Biochemist: The target is UPF0235 protein SAMN05428979_3401, from Alphaproteobacteria. Its sequence is: MNARSPRPFEQVAGGGLRLRVRVTPKAAHDRVDGVVTRDDGLCVLKLRVRAVPDKGAANRAVIAFVARLLGLPKRDVRLVSGAAARVKLLELDADAQELAARLCSICDRAG
The starting nanobody, numbered straight along its chain, is: DVQLQASGGGSVQAGGSLRLSCVASQNLSEFYYAGWYRQVPGSQRERVALIARDKASYAGSVEGRFTISRDNAKNSIYLQMNNLKPEDSAVYYCRAVNDSSYWGQGTQVTVSS

Predicted complex (target, then binder):
């Protein structure tokens, strides 16, 4: 039997999920590139977003893309870590089981 | 290009039922999720029901009355709407999402008192 596959998301206290993404900017289109497990065992969802100017535009593009991917309003997707880094941590303010189903669908089909 | 064709809207009295259908031009398995939204004039489009894999989710205002389902063999999603209320009157849009987002043209639902 397979052990549970590592996922780029985890449930947080108080409800909702936390999602790890690795972002490649300057893409021609927004796209999910798949899931990768890092050497430290942490799993990230790889995304690319269209090229945007600096000053938070890439972060806004990632938030907008993740909101669209999950069917959430943008206000329910919050960047909590990694504003200046490729790997970003997002909090998703919605029902964890519903989000997990959509995230699993993305993780299993993307790439 | 992905196309979605919604149908099944109409007029019904309060307490009645309708079933909406949405046929996709590509396999539904190619999308992360699909669902139904609705909009009354002057308001934002609001989520009604989404389905991903085997998991459905619903807006609180319709839970227990509406059921979303999918039929991959027919490339279709459905919305069974029971115990309809005047507040359910809206244009209903189906949506399918992968890295992009695709909308159907909408189908009008009108529920009279």
Every structure and binding effect we discuss is computed, not measured; they are plausible, but only predictions. The first mutant combines three mutations: S29A and Y32I in CDR1, and A52P in CDR2. How does it fare?

Structural biologist: Predicted binding is strongly reduced, so the starting design remains the template. There, S29 makes a backbone H-bond to the target's R109, Y32 packs on the target's V32, L69, I106 and R109, and A52 sits against its A101 and R102. The mutant has no dependable predicted placement, so its new contacts can't be read. Losing the aromatic ring at position 32 may hurt, but three mutations arrive together and none can be singled out.

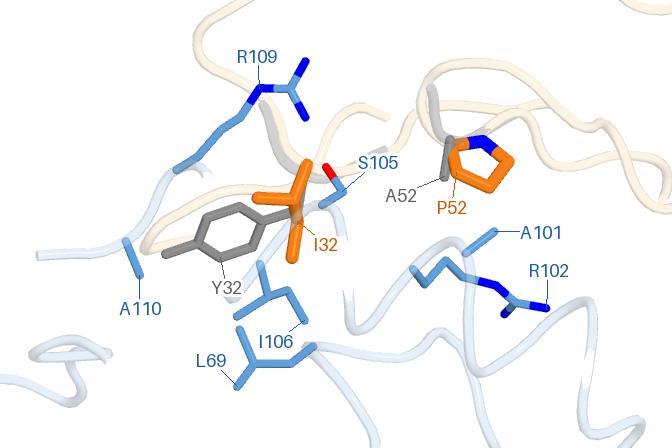
Y32I and A52P laid onto the template's pose, with old side chains in gray, new ones in orange, and target residues L69, A101, R102, S105, I106, R109 and A110 in blue. Only one of the repeated predictions is pictured each time, with dashes for its possible hydrogen bonds; a bond that most other predictions lack is treated as absent in the text.

Biochemist: Next is a single mutation in CDR1, Y33W. What does a larger aromatic do there?

Structural biologist: Predicted binding is greatly improved, and Y33W becomes part of the template. Y33 packs on the target's L69, L70 and R102 and H-bonds to the backbone of R68 and G71. W33 keeps the packing, adds G71 to it, and H-bonds to the backbone of L69 instead. Nearby, the binder's V97 now packs on L69 too. The likely reason is that tryptophan offers more nonpolar surface to the leucines while still keeping a polar group for the backbone.

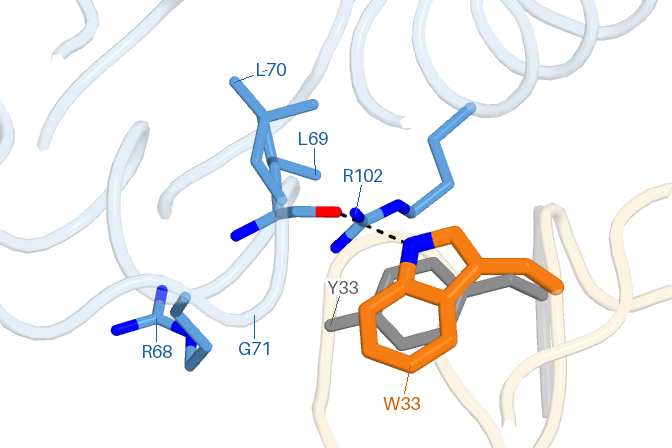
Y33W beside target residues R68, L69, L70, G71 and R102.

Biochemist: In CDR2, S57F also swaps a small side chain for a large aromatic one. Does size pay here as well?

Structural biologist: Predicted binding is essentially unchanged, so the template stays as it is. S57 packs only on the target's E98, whereas F57 reaches Q97, E98 and A101. Meanwhile, the binder's K55 loses its packing on A101. The added contact may simply be offset by that loss, and a mostly polar patch probably gives a phenylalanine little to gain.

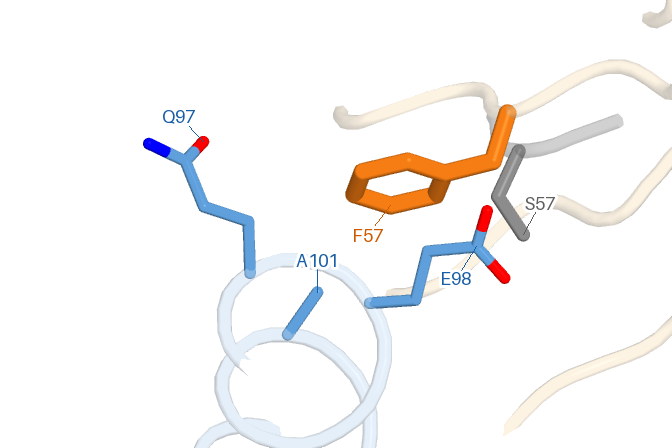
S57F beside target residues Q97, E98 and A101.

Biochemist: The next mutant carries D54E in CDR2, with R95L and D99I in CDR3. What happens?

Structural biologist: Predicted binding is strongly reduced, and the template is kept. D54 has no steady contact with the target and R95 only grazes R68 and G71. D99 does more: its side chain H-bonds to the backbone of the target's V32 and packs on R31. Isoleucine cannot make that H-bond, which is a plausible cause, but the mutant's pose is unreliable and the three mutations aren't separated.

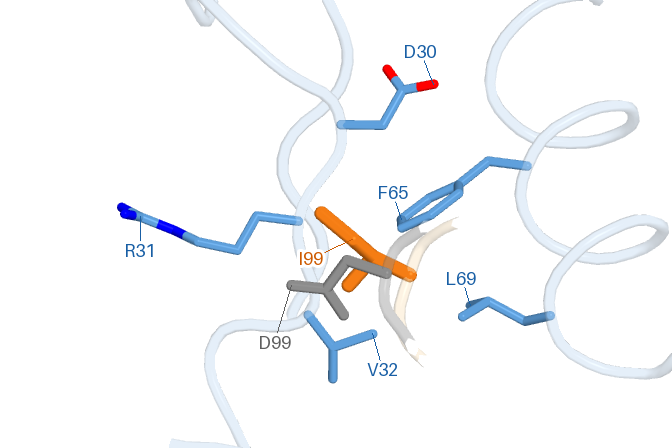
D99I laid onto the template's pose, beside target residues D30, R31, V32, F65 and L69.

Biochemist: Now three more together: F31P and W33P in CDR1, and L50I in CDR2. Does the interface tolerate them?

Structural biologist: Not according to the model: predicted binding is strongly reduced and the template is unchanged. F31 merely brushes the target's R109, and L50 packs on R102. W33 is the broad contact, covering L69, L70, G71 and R102. Proline there removes both the aromatic surface and the side-chain H-bond, so it is a reasonable suspect, though the grouping leaves this unproven and no trustworthy pose shows what replaces those contacts.

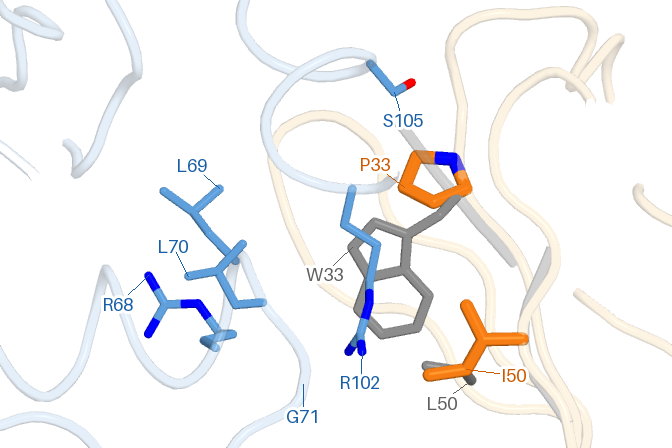
W33P and L50I laid onto the template's pose, beside target residues R68, L69, L70, G71, R102 and S105.

Biochemist: What about F31M in CDR1 with R95P and D99A in CDR3?

Structural biologist: Predicted binding is strongly reduced again, and the template holds. F31 and R95 are both marginal contacts, while D99 is the one with a side-chain H-bond, to the backbone of the target's V32. Alanine is too short and nonpolar to provide it. That fits the poor result, but the pose is uncertain and R95P or F31M could contribute as well.

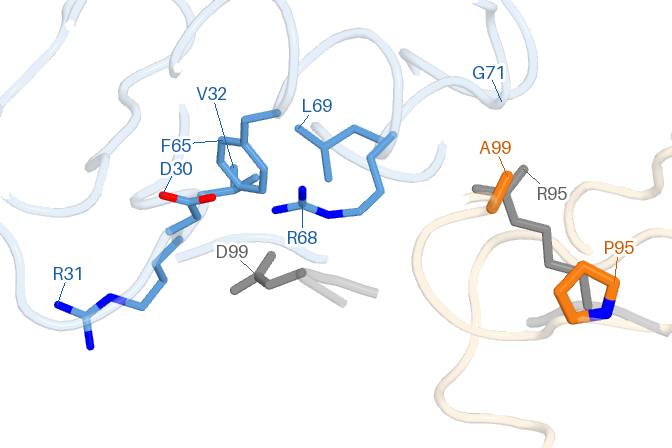
R95P and D99A laid onto the template's pose, beside target residues D30, R31, V32, F65, R68, L69 and G71.

Biochemist: Right beside D99 is S100, which has no steady contact with the target. What if S100Y fills that space?

Structural biologist: Predicted binding is strongly reduced, so S100 stays in the template. Y100 gains only a glancing approach to the target's H29 and R68, and the whole pose shifts. D99 loses its H-bond to the backbone of V32, and the binder's S101 no longer packs on R68. The bulky ring probably doesn't fit without disturbing its neighbors.

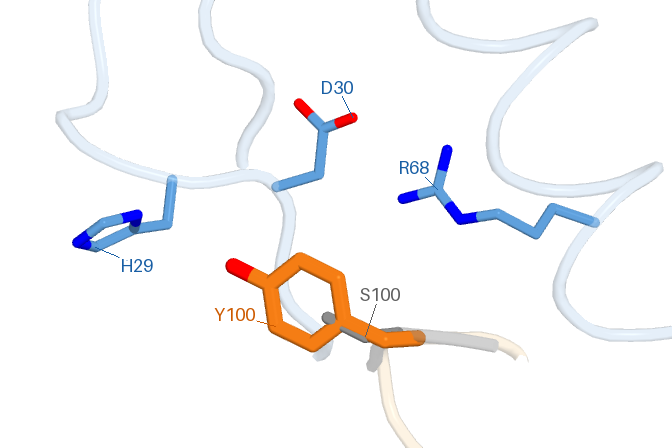
S100Y beside target residues H29, D30 and R68.

Biochemist: Y58E is a single mutation at the edge of CDR2. Is that position free to change?

Structural biologist: It doesn't appear to be: predicted binding is strongly reduced, and the template keeps Y58. That tyrosine barely meets the target's E98, so the lost contact alone doesn't account for the size of the drop. Placing a negative charge near the negative E98 may contribute, but the mutant has no reliable pose to confirm it.

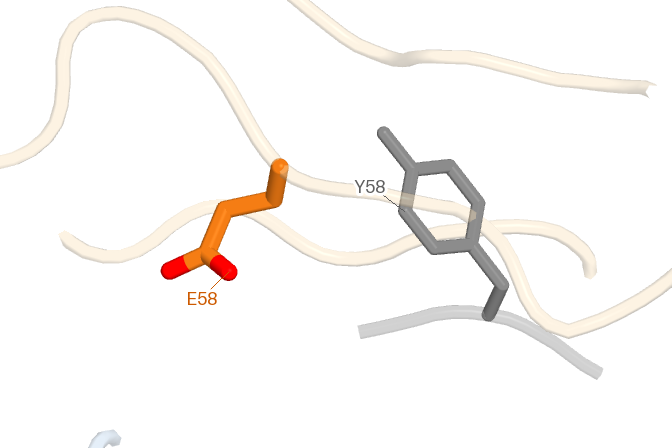
Y58E laid onto the template's pose, with no target residue close enough to be drawn.

Biochemist: Then W33N in CDR1, with D54L and S57Y in CDR2. Can asparagine stand in for the tryptophan?

Structural biologist: The combination fares badly, with predicted binding strongly reduced and the template retained. W33 packs on the target's L69, L70, G71 and R102; asparagine is small and polar, a poor substitute against leucines. D54 has no steady contact, and S57 touches only E98. The loss at 33 is the likeliest explanation, but it isn't isolated, and the new contacts are unresolved.

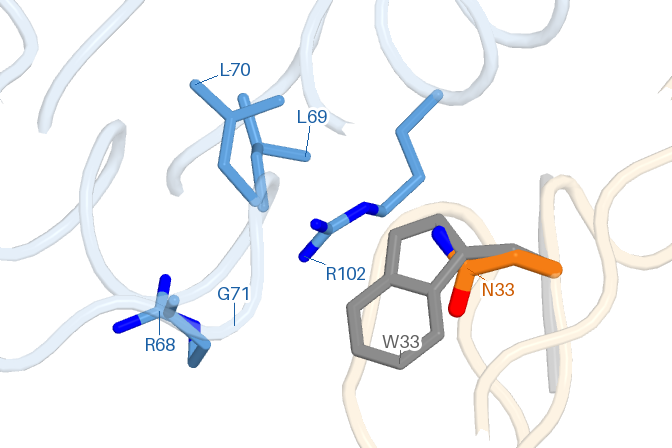
W33N laid onto the template's pose, beside target residues R68, L69, L70, G71 and R102.

Biochemist: The next mutant has S29D and F31L in CDR1, plus D99N in CDR3. What is the effect?

Structural biologist: Predicted binding is improved, and all three mutations enter the template. S29 makes a backbone H-bond to the target's R109; D29 forms a salt bridge with it, pairing opposite charges. L31 now makes a backbone H-bond to R109, which F31 only grazed. N99 keeps D99's contacts with R31 and the V32 backbone. Elsewhere, the binder's Y32 gains packing on A110 and R53 on S105. The new pairing with R109 may explain the gain, but the mutations came together.

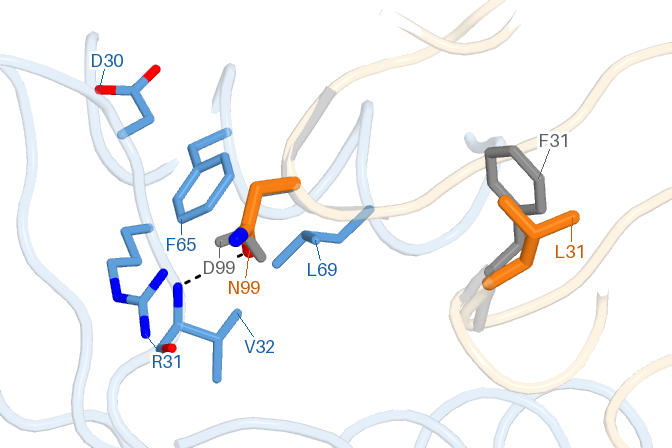
F31L and D99N beside target residues D30, R31, V32, F65 and L69.

Biochemist: Y32F removes just one hydroxyl from CDR1. Does it matter?

Structural biologist: Predicted binding is unchanged, and the template keeps Y32. Both side chains pack on the target's L69, I106, R109 and A110, with F32 also touching V32. The H-bond to S105 comes from the binder's backbone, so it survives. The ring seems to be doing the work, not the hydroxyl.

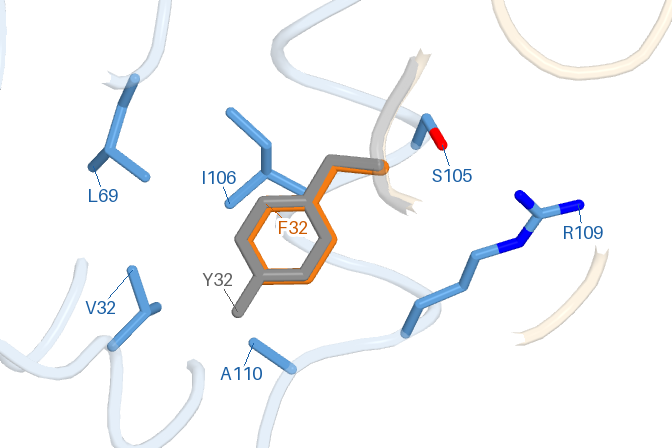
Y32F beside target residues V32, L69, S105, I106, R109 and A110.

Biochemist: N99D puts the original CDR3 aspartate back, this time alone. Does the charge make a difference?

Structural biologist: Hardly any: predicted binding is about the same, and N99 stays in the template. Either side chain packs on the target's R31 and H-bonds to the backbone of V32. This suggests that the earlier gain owes little to D99N and more to S29D, F31L or both.

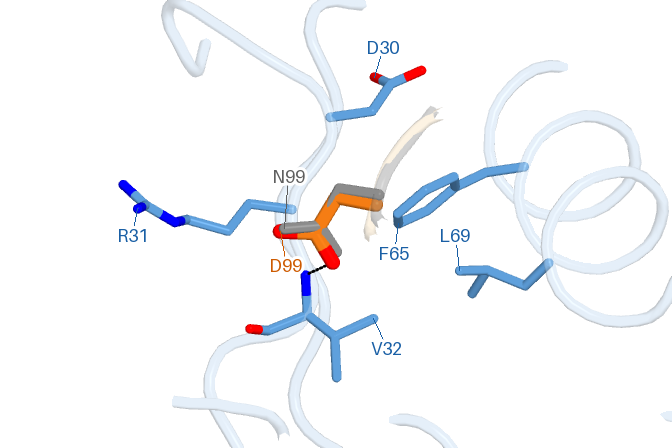
N99D beside target residues D30, R31, V32, F65 and L69.

Biochemist: Here is another trio: D29F and L31H in CDR1, and S100D in CDR3. Where does that lead?

Structural biologist: To strongly reduced predicted binding, so the template is untouched. D29 holds a salt bridge with the target's R109, and phenylalanine has no charge to maintain it. L31 contributes its backbone H-bond to the same arginine, while S100 barely reaches R68. Losing the charge pair is a sensible suspicion, but no more than that with three mutations and no settled pose.

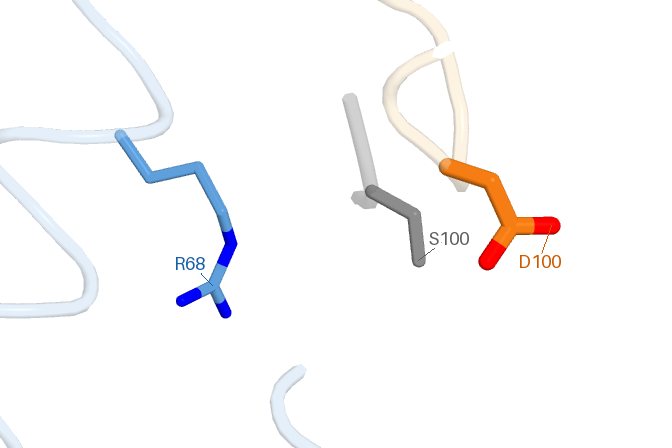
S100D laid onto the template's pose, beside target residue R68.

Biochemist: Suppose three tyrosines go in at once: D29Y in CDR1, R53Y in CDR2 and N99Y in CDR3.

Structural biologist: Predicted binding is strongly reduced, and the template stands. This time the contacts are readable. Y29 keeps only a backbone H-bond to the target's R109, without the salt bridge. Y53 still packs on C104 and S105, adds D108 and R109, and H-bonds to D108, but the salt bridge R53 had there is gone. Y99 packs on R31 yet loses the H-bond to the V32 backbone. Extra aromatic surface apparently doesn't repay those polar losses, whose shares can't be divided.

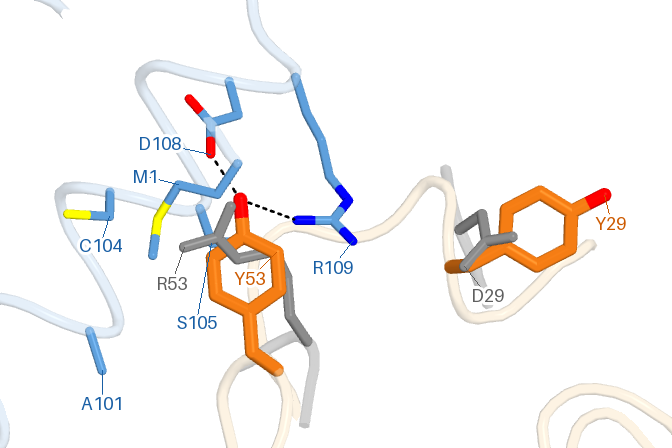
D29Y and R53Y beside target residues M1, A101, C104, S105, D108 and R109.

Biochemist: S57M in CDR2 comes with S100T and S101D in CDR3. Any better?

Structural biologist: No, predicted binding is reduced, though less severely, and the template remains. M57 packs on the target's E98 and also A101, and D29 adds a backbone H-bond to R109. Against that, T100 and D101 have no steady contact, whereas S101 had packed on R68. The contacts don't say clearly which mutation is responsible.

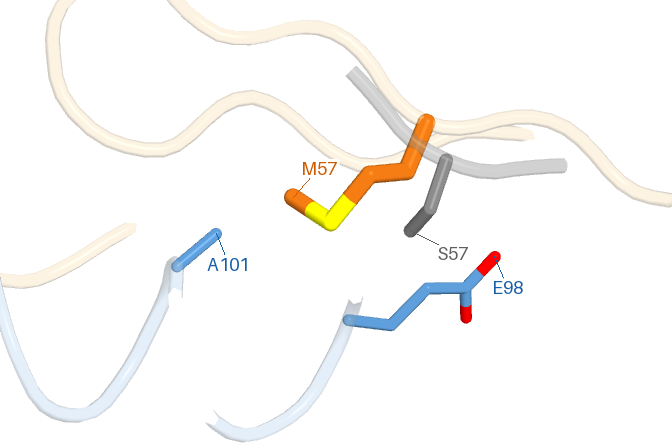
S57M beside target residues E98 and A101.

Biochemist: Back to position 100 in CDR3, with S100K alone. Does a long, charged side chain disrupt things?

Structural biologist: Predicted binding is unchanged, and S100 is kept. K100 makes no steady contact, S101 stops packing on the target's R68, and the binder's R53 comes near the like-charged R109. None of this seems costly. A flexible lysine can probably point away from the target more easily than a bulky tyrosine ring.

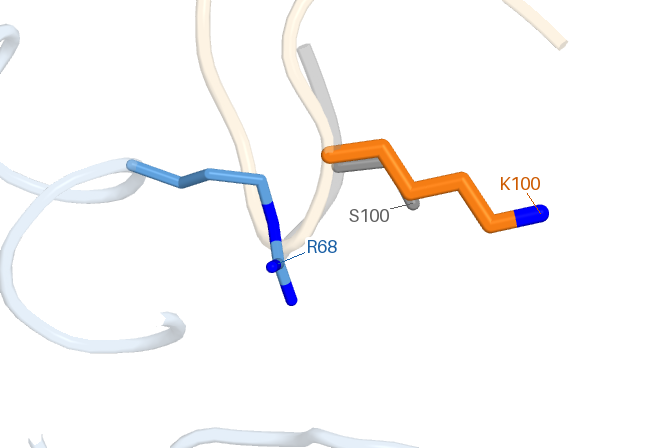
S100K beside target residue R68.

Biochemist: And S57A, which trims that CDR2 serine to a methyl group?

Structural biologist: Again, predicted binding is about the same, and the template keeps S57. A57 still packs on the target's E98, so the serine hydroxyl appears dispensable. R53 again lies near R109, with no visible penalty.

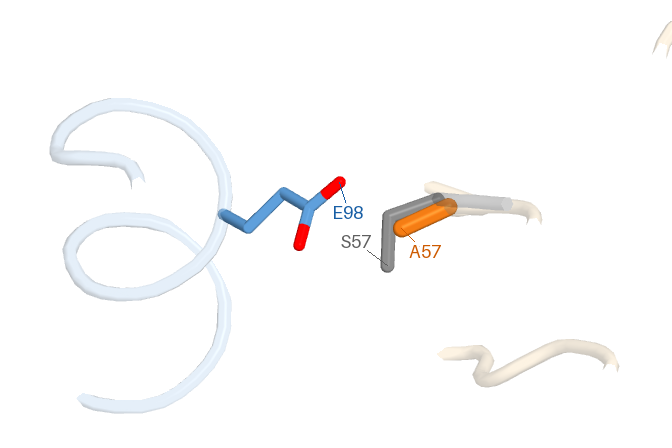
S57A beside target residue E98.

Biochemist: W33E tests the CDR1 tryptophan by itself. Could a negative charge work so close to the target's R102?

Structural biologist: Predicted binding is strongly reduced, and W33 stays. With only one mutation, the drop belongs to this position. W33 packs on the target's L69, L70, G71 and R102 and H-bonds to the L69 backbone. A smaller, charged glutamate is probably a poor match for the leucines, whatever R102 might offer, although the mutant's pose is not dependable.

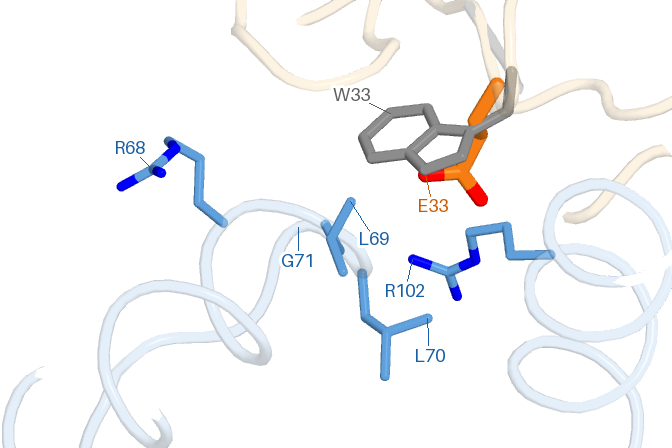
W33E laid onto the template's pose, beside target residues R68, L69, L70, G71 and R102.

Biochemist: Consider L31F in CDR1, R53A in CDR2 and N99Y in CDR3 together.

Structural biologist: Predicted binding is strongly reduced, leaving the template in place. F31 only skims the target's R109, losing L31's backbone H-bond. A53 scarcely meets S105 and gives up the salt bridge with D108, since alanine has no charge. Y99 packs on R31 and F65 and makes a backbone H-bond to R68, but its side chain no longer H-bonds to the V32 backbone. These losses plausibly add up, without revealing which matters most.

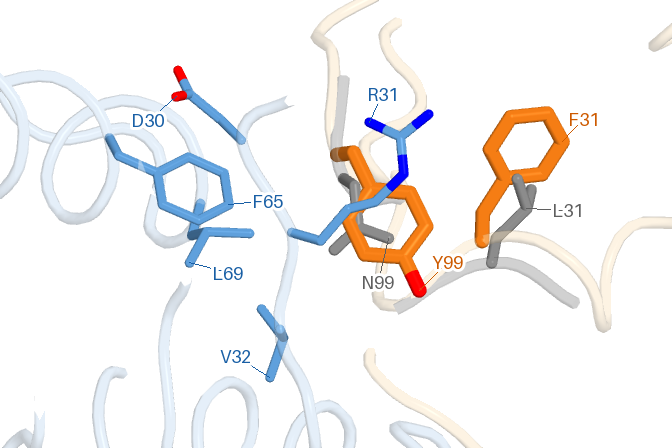
L31F and N99Y beside target residues D30, R31, V32, F65 and L69.

Biochemist: Which design comes out best overall?

Structural biologist: The current template, carrying S29D, F31L, Y33W and D99N. Its predicted binding is greatly improved over the starting design, and its modelled interface is confident. Its sequence is: DVQLQASGGGSVQAGGSLRLSCVASQNLDELYWAGWYRQVPGSQRERVALIARDKASYAGSVEGRFTISRDNAKNSIYLQMNNLKPEDSAVYYCRAVNNSSYWGQGTQVTVSS

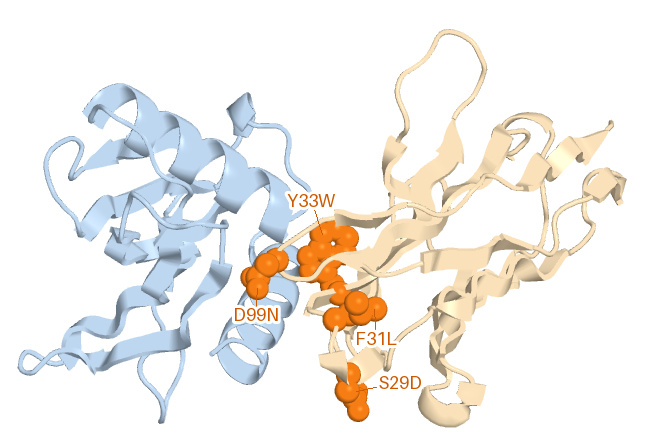
The whole complex, with the target in pale blue, the binder in pale orange, and the side chains that differ from the start as orange spheres.

Biochemist: So what does this target want from a binder?

Structural biologist: The predictions favor a large aromatic at position 33, above all tryptophan, against the target's L69, L70, G71 and R102. This is the best-supported lesson: Y33W helps and W33E hurts, each on its own. Position 32 favors an aromatic ring too, with or without its hydroxyl.

Around the ring contacts, charge and polarity count. An acid at 29 suits the target's R109, and an arginine at 53 suits D108, though both rest on grouped mutations. Position 99 favors a short side chain that can H-bond to the V32 backbone: aspartate and asparagine do equally well, while isoleucine, alanine and tyrosine appear only in poor combinations.

Position 57 is permissive, with serine, alanine and phenylalanine equivalent, so it offers little to gain. At 100, serine or lysine is acceptable, but tyrosine is best avoided. Y58 is worth keeping and glutamate there worth avoiding, even though its contacts don't fully show why.